# Side-chain requirements for a minibinder against an Onchocercidae I-set domain

A surface that mixes hydrocarbon with positive charge poses a double problem: a binder must cover the nonpolar groups while leaving the charged ones either hydrated or paired. The site considered here, on an immunoglobulin I-set domain-containing protein from Onchocercidae, is such a surface. Its strands display valine and isoleucine among lysine and arginine, and a loop adds an asparagine between two more arginines.

Target sequence: MVYDDLAGIEPKFLQNLKYDEIYDCLQLACHVSGYPIPYVTFHFRNRRITSNQRINIDRKNDWWILRINNCTVDDEGKYIAVARNRIGRVISSCSVILSNKDPTTYIADV

Starting minibinder, 84 residues: QAVELTDDDNTYRIYPYPDAAIIETSDGDEYVLNGEVTGDTITYSFEDENDTVYSATKKSDKKLTDKELAKMALEIIKLYKKNQ

The two are predicted to dock like this:
């Protein structure tokens, strides 16, 4: 292991955890800075979320993105993102309320 | 910031926030607790794999210190670990 002589930088949310609902897909995203590059985990109902066929966790640059496909009312609630490196820890949370079970909406004639 | 608490066997590093708490144990475990503030009441909770909920609630008309919050959070995890 290479010894690092540089002081590190605690994780910081440049953009706090926020969600979007796109049809039946729930997307949560946050933007994190820090050195060494922080690692982010997502939590729901006090459990760490891991990727599977419905759930995808991606990192692109300093953005961390949680996608939950085919989301239902069971996916509503508080999500917590934890960013961590060897220097420190920081959290951000948001509460998800799903608004649409039927994506088709017709506007009546004027 | 982090609060360090120690008992006879373990050191705990606790990051208490109003909406969550993070507890790191000296044996390498990490726990992420839900936090909720309603008026002058704060609740921390933790749900295990069997859907058992461990919670602690404190009502205070004064802002609780980080050490007080950390002690609240730690008691939840100690109770959880005792029941394993």
């Amino acid at each position: 292991m290479v010894y690092d002589d540089l002081a590190g930088i605690e994780p910081k949310f440049l953009q706090n955890l926020k969600y979007d609902e796109i049809y039946d897909c729930l997307q949560l995203a946050c933007h994190v800075s820090g050195y060494p590059i922080p690692y982010v985990t997502f939590h729901f109902r006090n459990r760490r979320i891991t990727s599977n066929q419905r759930i995808n966790i991606d990192r692109k640059n300093d953005w961390w993105i949680l996608r939950i496909n085919n989301c239902t009312v069971d996916d509503e609630g508080k999500y917590i993102a934890v960013a961590r490196n060897r220097i420190g820890r920081v959290i951000s949370s948001c509460s998800v309320i799903l608004s649409n079970k039927d994506p088709t909406t017709y506007i009546a004639d004027v | 910031q982090a609060v360090e608490l120690t008992d006879d066997d373990n050191t705990y590093r606790i990051y208490p926030y109003p909406d969550a708490a993070i507890i790191e144990t000296s044996d390498g475990d990490e726990y992420v607790l839900n936090g909720e503030v309603t008026g002058d009441t704060i609740t921390y909770s933790f749900e295990d794999e069997n859907d058992t909920v461990y919670s602690a609630t404190k009502k205070s008309d004064k802002k609780l210190t980080d050490k007080e919050l950390a002690k609240m959070a730690l008691e939840i995890i100690k109770l959880y670990k005792k029941n394993q």

Each step mutates the parent sequence, meaning the best design so far, and is ranked against it. All structures and binding effects described here are computed predictions, and none has been measured.

## 1. E49Q

With E49Q, the design ranks about level with the parent sequence, which is retained. The binder's loop residue Glu49 makes a backbone hydrogen bond to target Arg47, whereas glutamine only grazes it. Neither that bond nor the charge appears to matter much.

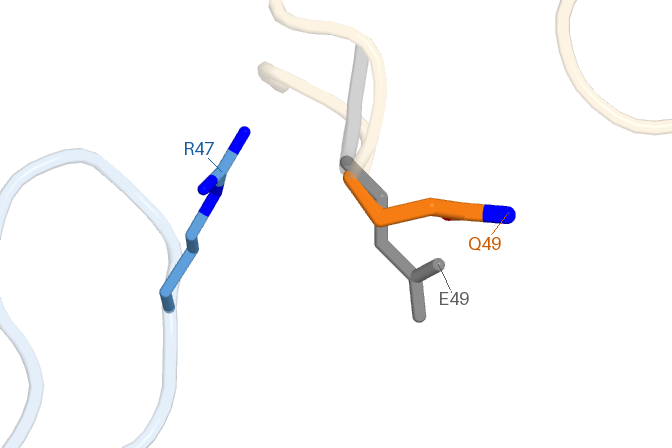
E49Q beside target Arg47, with the old side chain in gray, the new one in orange and the target residue in blue. Throughout, dashed lines are the polar contacts of just the one model drawn; the text counts only contacts that most of the models share.

## 2. G35K

G35K ranks lower and is dropped. Gly35, in binder strand 4, makes a backbone hydrogen bond to target Lys78, and the variant has no reliably predicted binding position. A long cationic side chain may crowd this close approach or repel the target lysine.

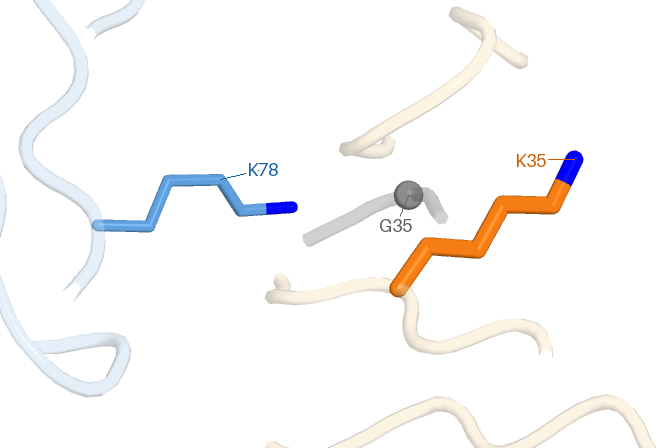
G35K beside target Lys78.

## 3. A20T and E30Q

Together, A20T and E30Q rank lower and are not kept. Binder Ala20 rests against target Ile91, and binder Glu30 forms a salt bridge with target Arg84. The variant cannot be placed with confidence, so added bulk, lost charge or both could be responsible.

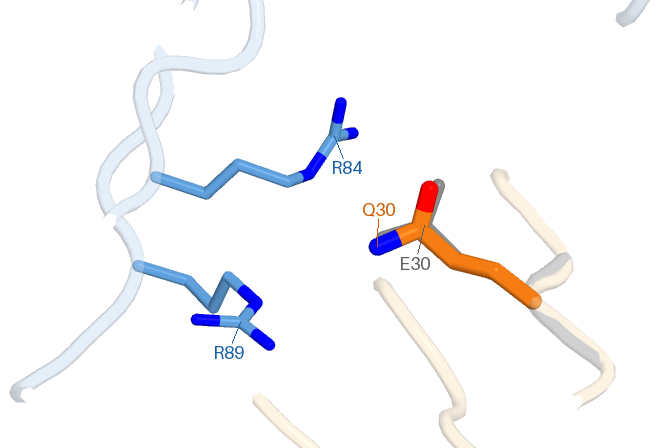
E30Q near target Arg84 and Arg89, with the variant superimposed on the earlier design's pose.

## 4. E47Y

E47Y leaves the rank essentially unchanged, so the parent sequence stands. In binder strand 5, Glu47 lies against target Asn46; tyrosine meets target Arg45 and makes a backbone hydrogen bond to Asn46. Another backbone bond to Asn46 passes from binder Asn34 to binder Val32, which loses contact with target Val82. These gains and losses may cancel.

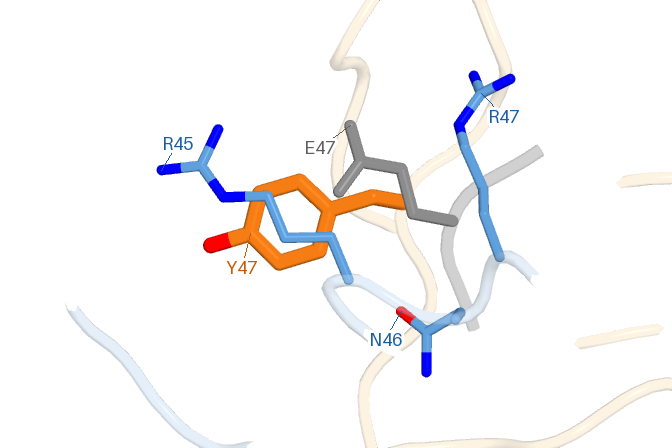
E47Y beside target Arg45, Asn46 and Arg47.

## 5. Y17N

Y17N ranks far higher and becomes the parent sequence. Tyr17, in binder strand 2, hydrogen-bonds to the backbone of target Arg89 and leans on target Ile91, while asparagine only brushes Ile91. Elsewhere, target Arg89 gains packing from binder Ile22 and a salt bridge from binder Glu30, although binder Asn34 loses its backbone bond to target Asn46. Removing the large ring plausibly lets the arginine settle against better partners.

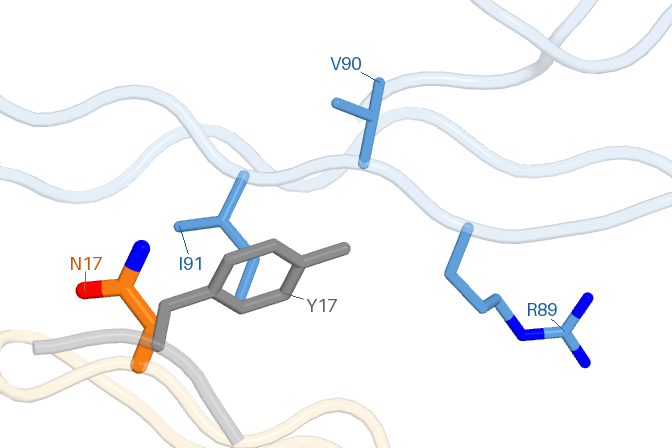
Y17N beside target Arg89, Val90 and Ile91.

## 6. F46Y and D51W

The pair F46Y and D51W ranks higher, and both mutations are carried forward. Binder position 46 scarcely reaches target Asn46 with either ring. In strand 6, binder Trp51 lies against target Arg47, replacing the salt bridge made by aspartate. An indole offers arginine a broad, electron-rich face, which could outweigh an exposed ion pair, but neither mutation is tested alone.

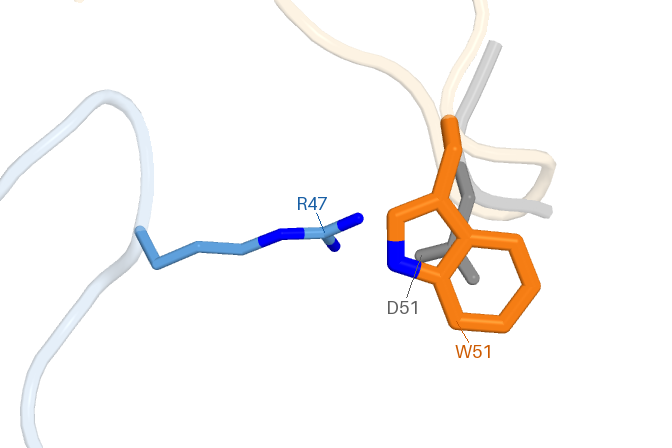
D51W beside target Arg47.

## 7. P18N and E36D

Combining P18N with E36D ranks far lower, and both are discarded. Binder loop position 18 has no persistent target contact in either form, and shortening binder Glu36 removes only a marginal one with target Lys78. Other contacts also vanish: binder Tyr15 with target Gly88, binder Asp19 packing against Lys78, and binder Ser45 with target Asn46. The effect may be indirect, perhaps through loss of proline's rigidity.

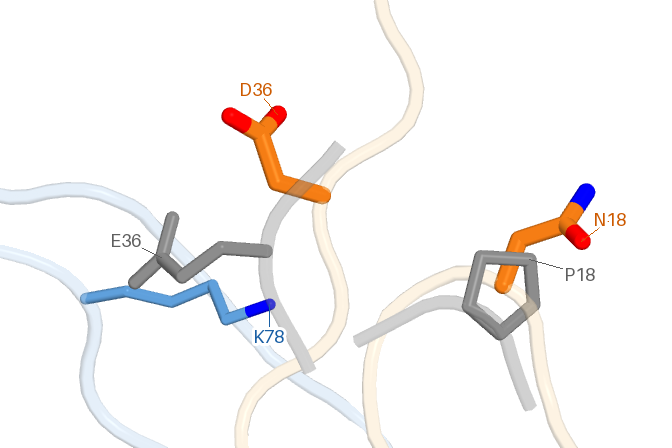
E36D and P18N, shown with target Lys78.

## 8. E47R

E47R ranks lower and is set aside. In the current parent sequence, binder Glu47 forms a salt bridge with target Arg47. The new arginine hydrogen-bonds to the backbone of target Arg45 and contacts both Arg45 and Asn46, but brings positive charge close to target Arg47. Repulsion may outweigh the gains, and binder Asp19 also stops packing against target Lys78.

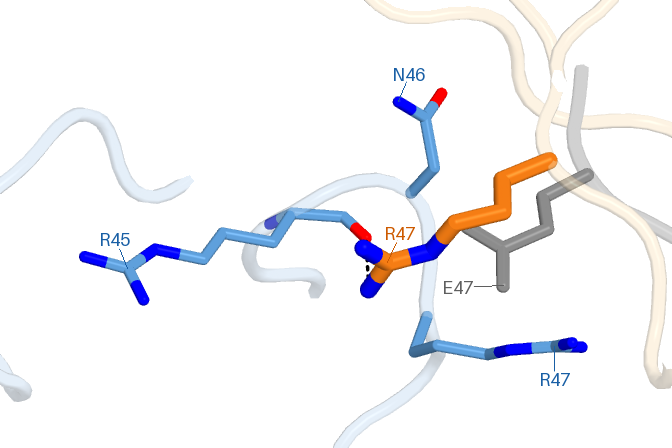
E47R beside target Arg45, Asn46 and Arg47.

## 9. A21F and I22K

The variant with A21F and I22K ranks far lower and is rejected. In binder strand 3, Ala21 has no lasting target contact, whereas Ile22 nestles among target Val82, Arg89 and Ile91. No dependable complex is predicted. Lysine would put charge on a nonpolar patch beside an arginine, although the added phenylalanine could also disturb the binder's fold.

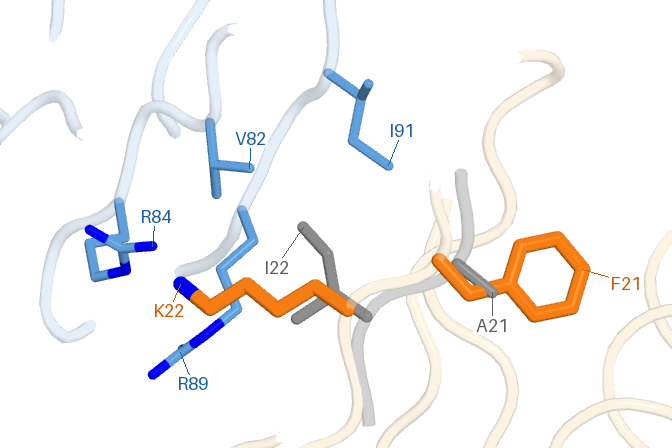
I22K and A21F, superimposed on the earlier design's pose, with target Val82, Arg84, Arg89 and Ile91.

## 10. E24D, E47K and T52I

E24D, E47K and T52I together rank higher, giving a new parent sequence. Binder Asp24 keeps the salt bridge to target Arg89 without glutamate's packing. Binder Lys47 still lies against target Asn46 and Arg47 but gives up the salt bridge, and binder position 52 makes no stable contact before or after. Binder Asp19 also loses its packing against target Lys78. These contacts do not explain the improvement.

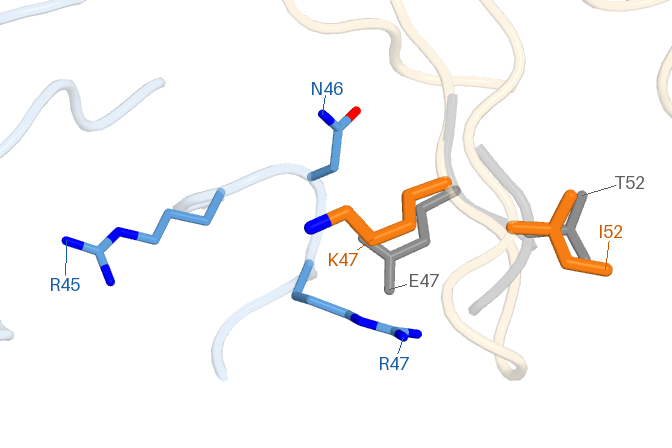
E47K and T52I, shown with target Arg45, Asn46 and Arg47.

## 11. N34E and E49Y

With N34E and E49Y the design ranks lower, so neither is kept. In strand 4, binder Asn34 hydrogen-bonds to target Lys78; glutamate instead bonds to target Asn46 and contacts target Ile80. Tyrosine at binder position 49 loses a faint contact with target Arg47. The new interactions may not compensate for the lost bond to Lys78.

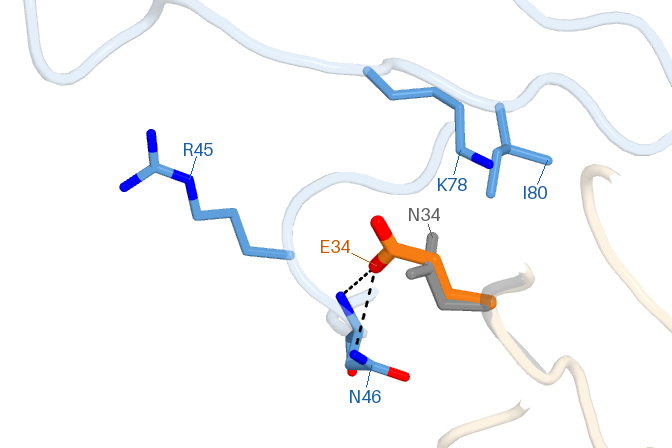
N34E among target Arg45, Asn46, Lys78 and Ile80.

## 12. N34V and E49D

N34V with E49D ranks far lower, leaving the parent sequence in place. Binder Val34 touches target Asn46 and Ile80, but its side chain cannot hydrogen-bond to target Lys78. Binder Asp49 has no regular target contact, while binder Lys47 gains a bond to the backbone of target Arg45. The bond to Lys78 again seems valuable, though position 49 changes too.

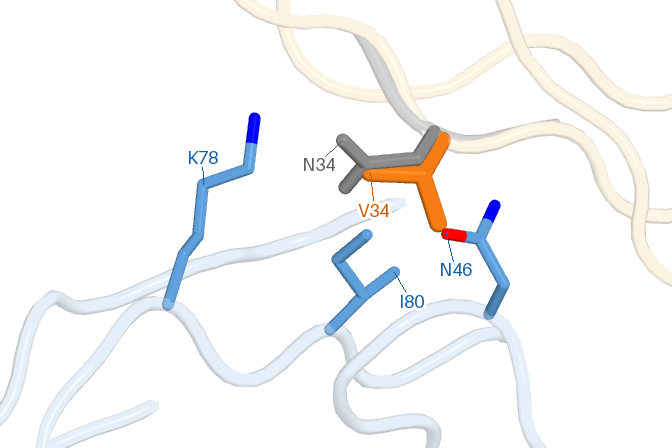
N34V among target Asn46, Lys78 and Ile80.

## 13. N17S, I22L and N34K

The combination of N17S, I22L and N34K ranks far lower and is dropped. In the parent sequence, binder Asn17 rests on target Ile91, binder Ile22 covers the nonpolar patch, and binder Asn34 bonds to target Lys78. The variant's placement is uncertain. Lysine facing lysine is a plausible liability, as is leucine's different branching, but their effects cannot be separated from that of serine.

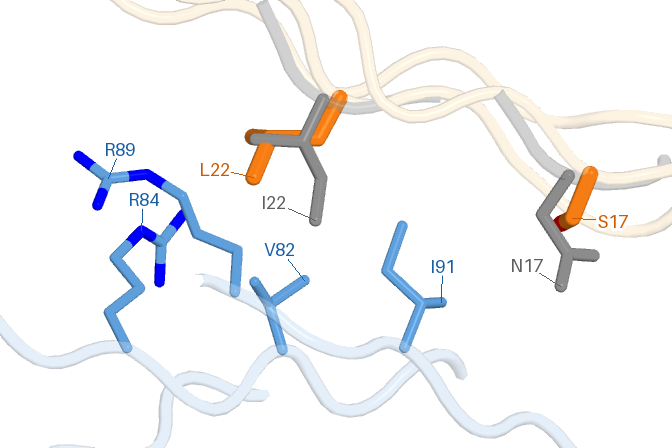
I22L and N17S, shown with target Val82, Arg84, Arg89 and Ile91.

## 14. N17V, I22Q and S45I

A design bearing N17V, I22Q and S45I ranks far lower and is not retained. It yields no trustworthy binding geometry, so only the old contacts offer clues. Glutamine makes binder position 22 polar opposite target Val82 and Ile91, and valine adds branching near Ile91. Isoleucine lacks the hydroxyl of binder Ser45, a hydrogen-bond partner of target Asn46.

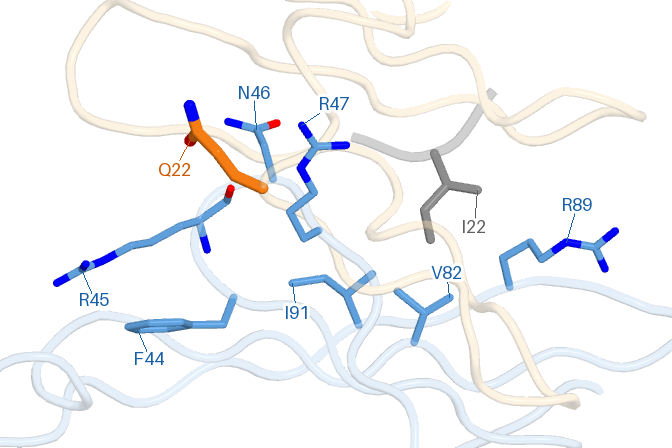
I22Q, superimposed on the earlier design's pose, with target residues including Asn46, Val82, Arg89 and Ile91.

## 15. D19E

D19E ranks on a par with the parent sequence and is not adopted. Both acids at this binder loop position make a backbone hydrogen bond to target Lys78. The longer glutamate exchanges packing and a hydrogen bond with target Ser93 for a salt bridge with Lys78, apparently an even trade.

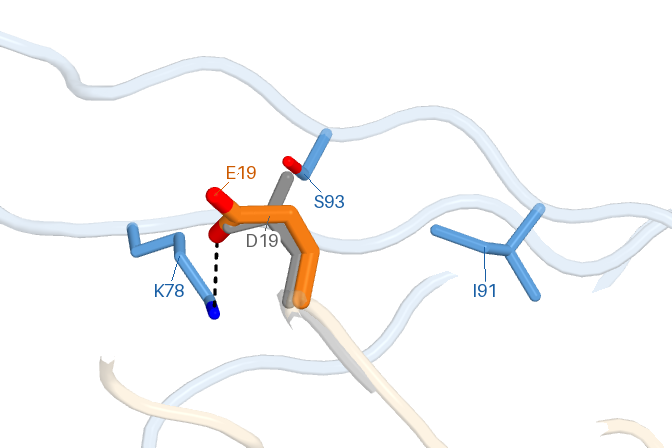
D19E near target Lys78, Ile91 and Ser93.

## 16. R13A, D24N and K47M

Introduced together, R13A, D24N and K47M rank lower, and the parent sequence remains. Binder position 13 has no consistent target contact, and binder Met47 preserves lysine's packing against target Asn46 and Arg47. Binder Asn24 reduces the salt bridge with target Arg89 to a hydrogen bond. That lost charge is the most visible candidate, although it is not isolated.

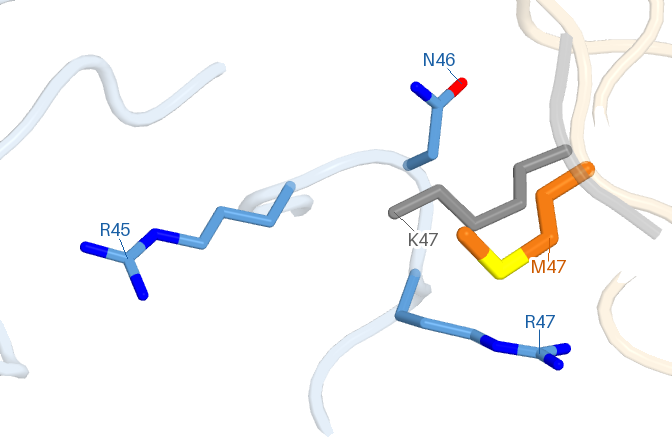
K47M beside target Arg45, Asn46 and Arg47.

## The resulting design and the preferences of the site

The best design comes from step 10 and ranks far higher than the start, with a confidently predicted interface. It carries Y17N, E24D, F46Y, E47K, D51W and T52I.

Final sequence: QAVELTDDDNTYRIYPNPDAAIIDTSDGDEYVLNGEVTGDTITYSYKDENWIVYSATKKSDKKLTDKELAKMALEIIKLYKKNQ

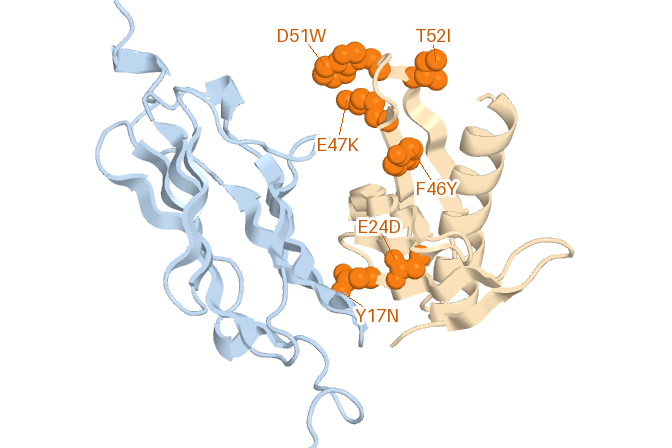
The final complex, with the target in pale blue, the binder in pale orange and side chains that differ from the start as orange spheres.

The predictions favor a compact nonpolar center, with binder Ala20, Ile22 and Val32 covering target Ile80, Val82 and Ile91, and binder Tyr15 against target Gly88 and Arg89. At binder position 17 they strongly prefer the smaller asparagine to tyrosine, the only gain traced to a single mutation.

Around this center, the favored design presents acids at binder positions 24 and 30 to target Arg89, with Glu30 also reaching target Arg84. Binder Asp19, Asn34 and Gly35 hydrogen-bond to target Lys78, and either acid serves at position 19. Target Asn46 and Arg47 receive hydrogen bonds from binder Ser45 and Asp48, respectively, along with packing from binder Lys47. Binder Trp51, favored jointly with Tyr46, adds an aromatic surface for target Arg47.

The predictions disfavor lysine at binder position 35 and arginine at 47, although lysine at 47 is accepted in combination. Every variant that replaces binder Pro18, Ile22 or Asn34, or neutralizes position 24 or 30, also ranks lower. Those changes always accompany other mutations, so they are best avoided as probable liabilities whose individual costs remain unknown.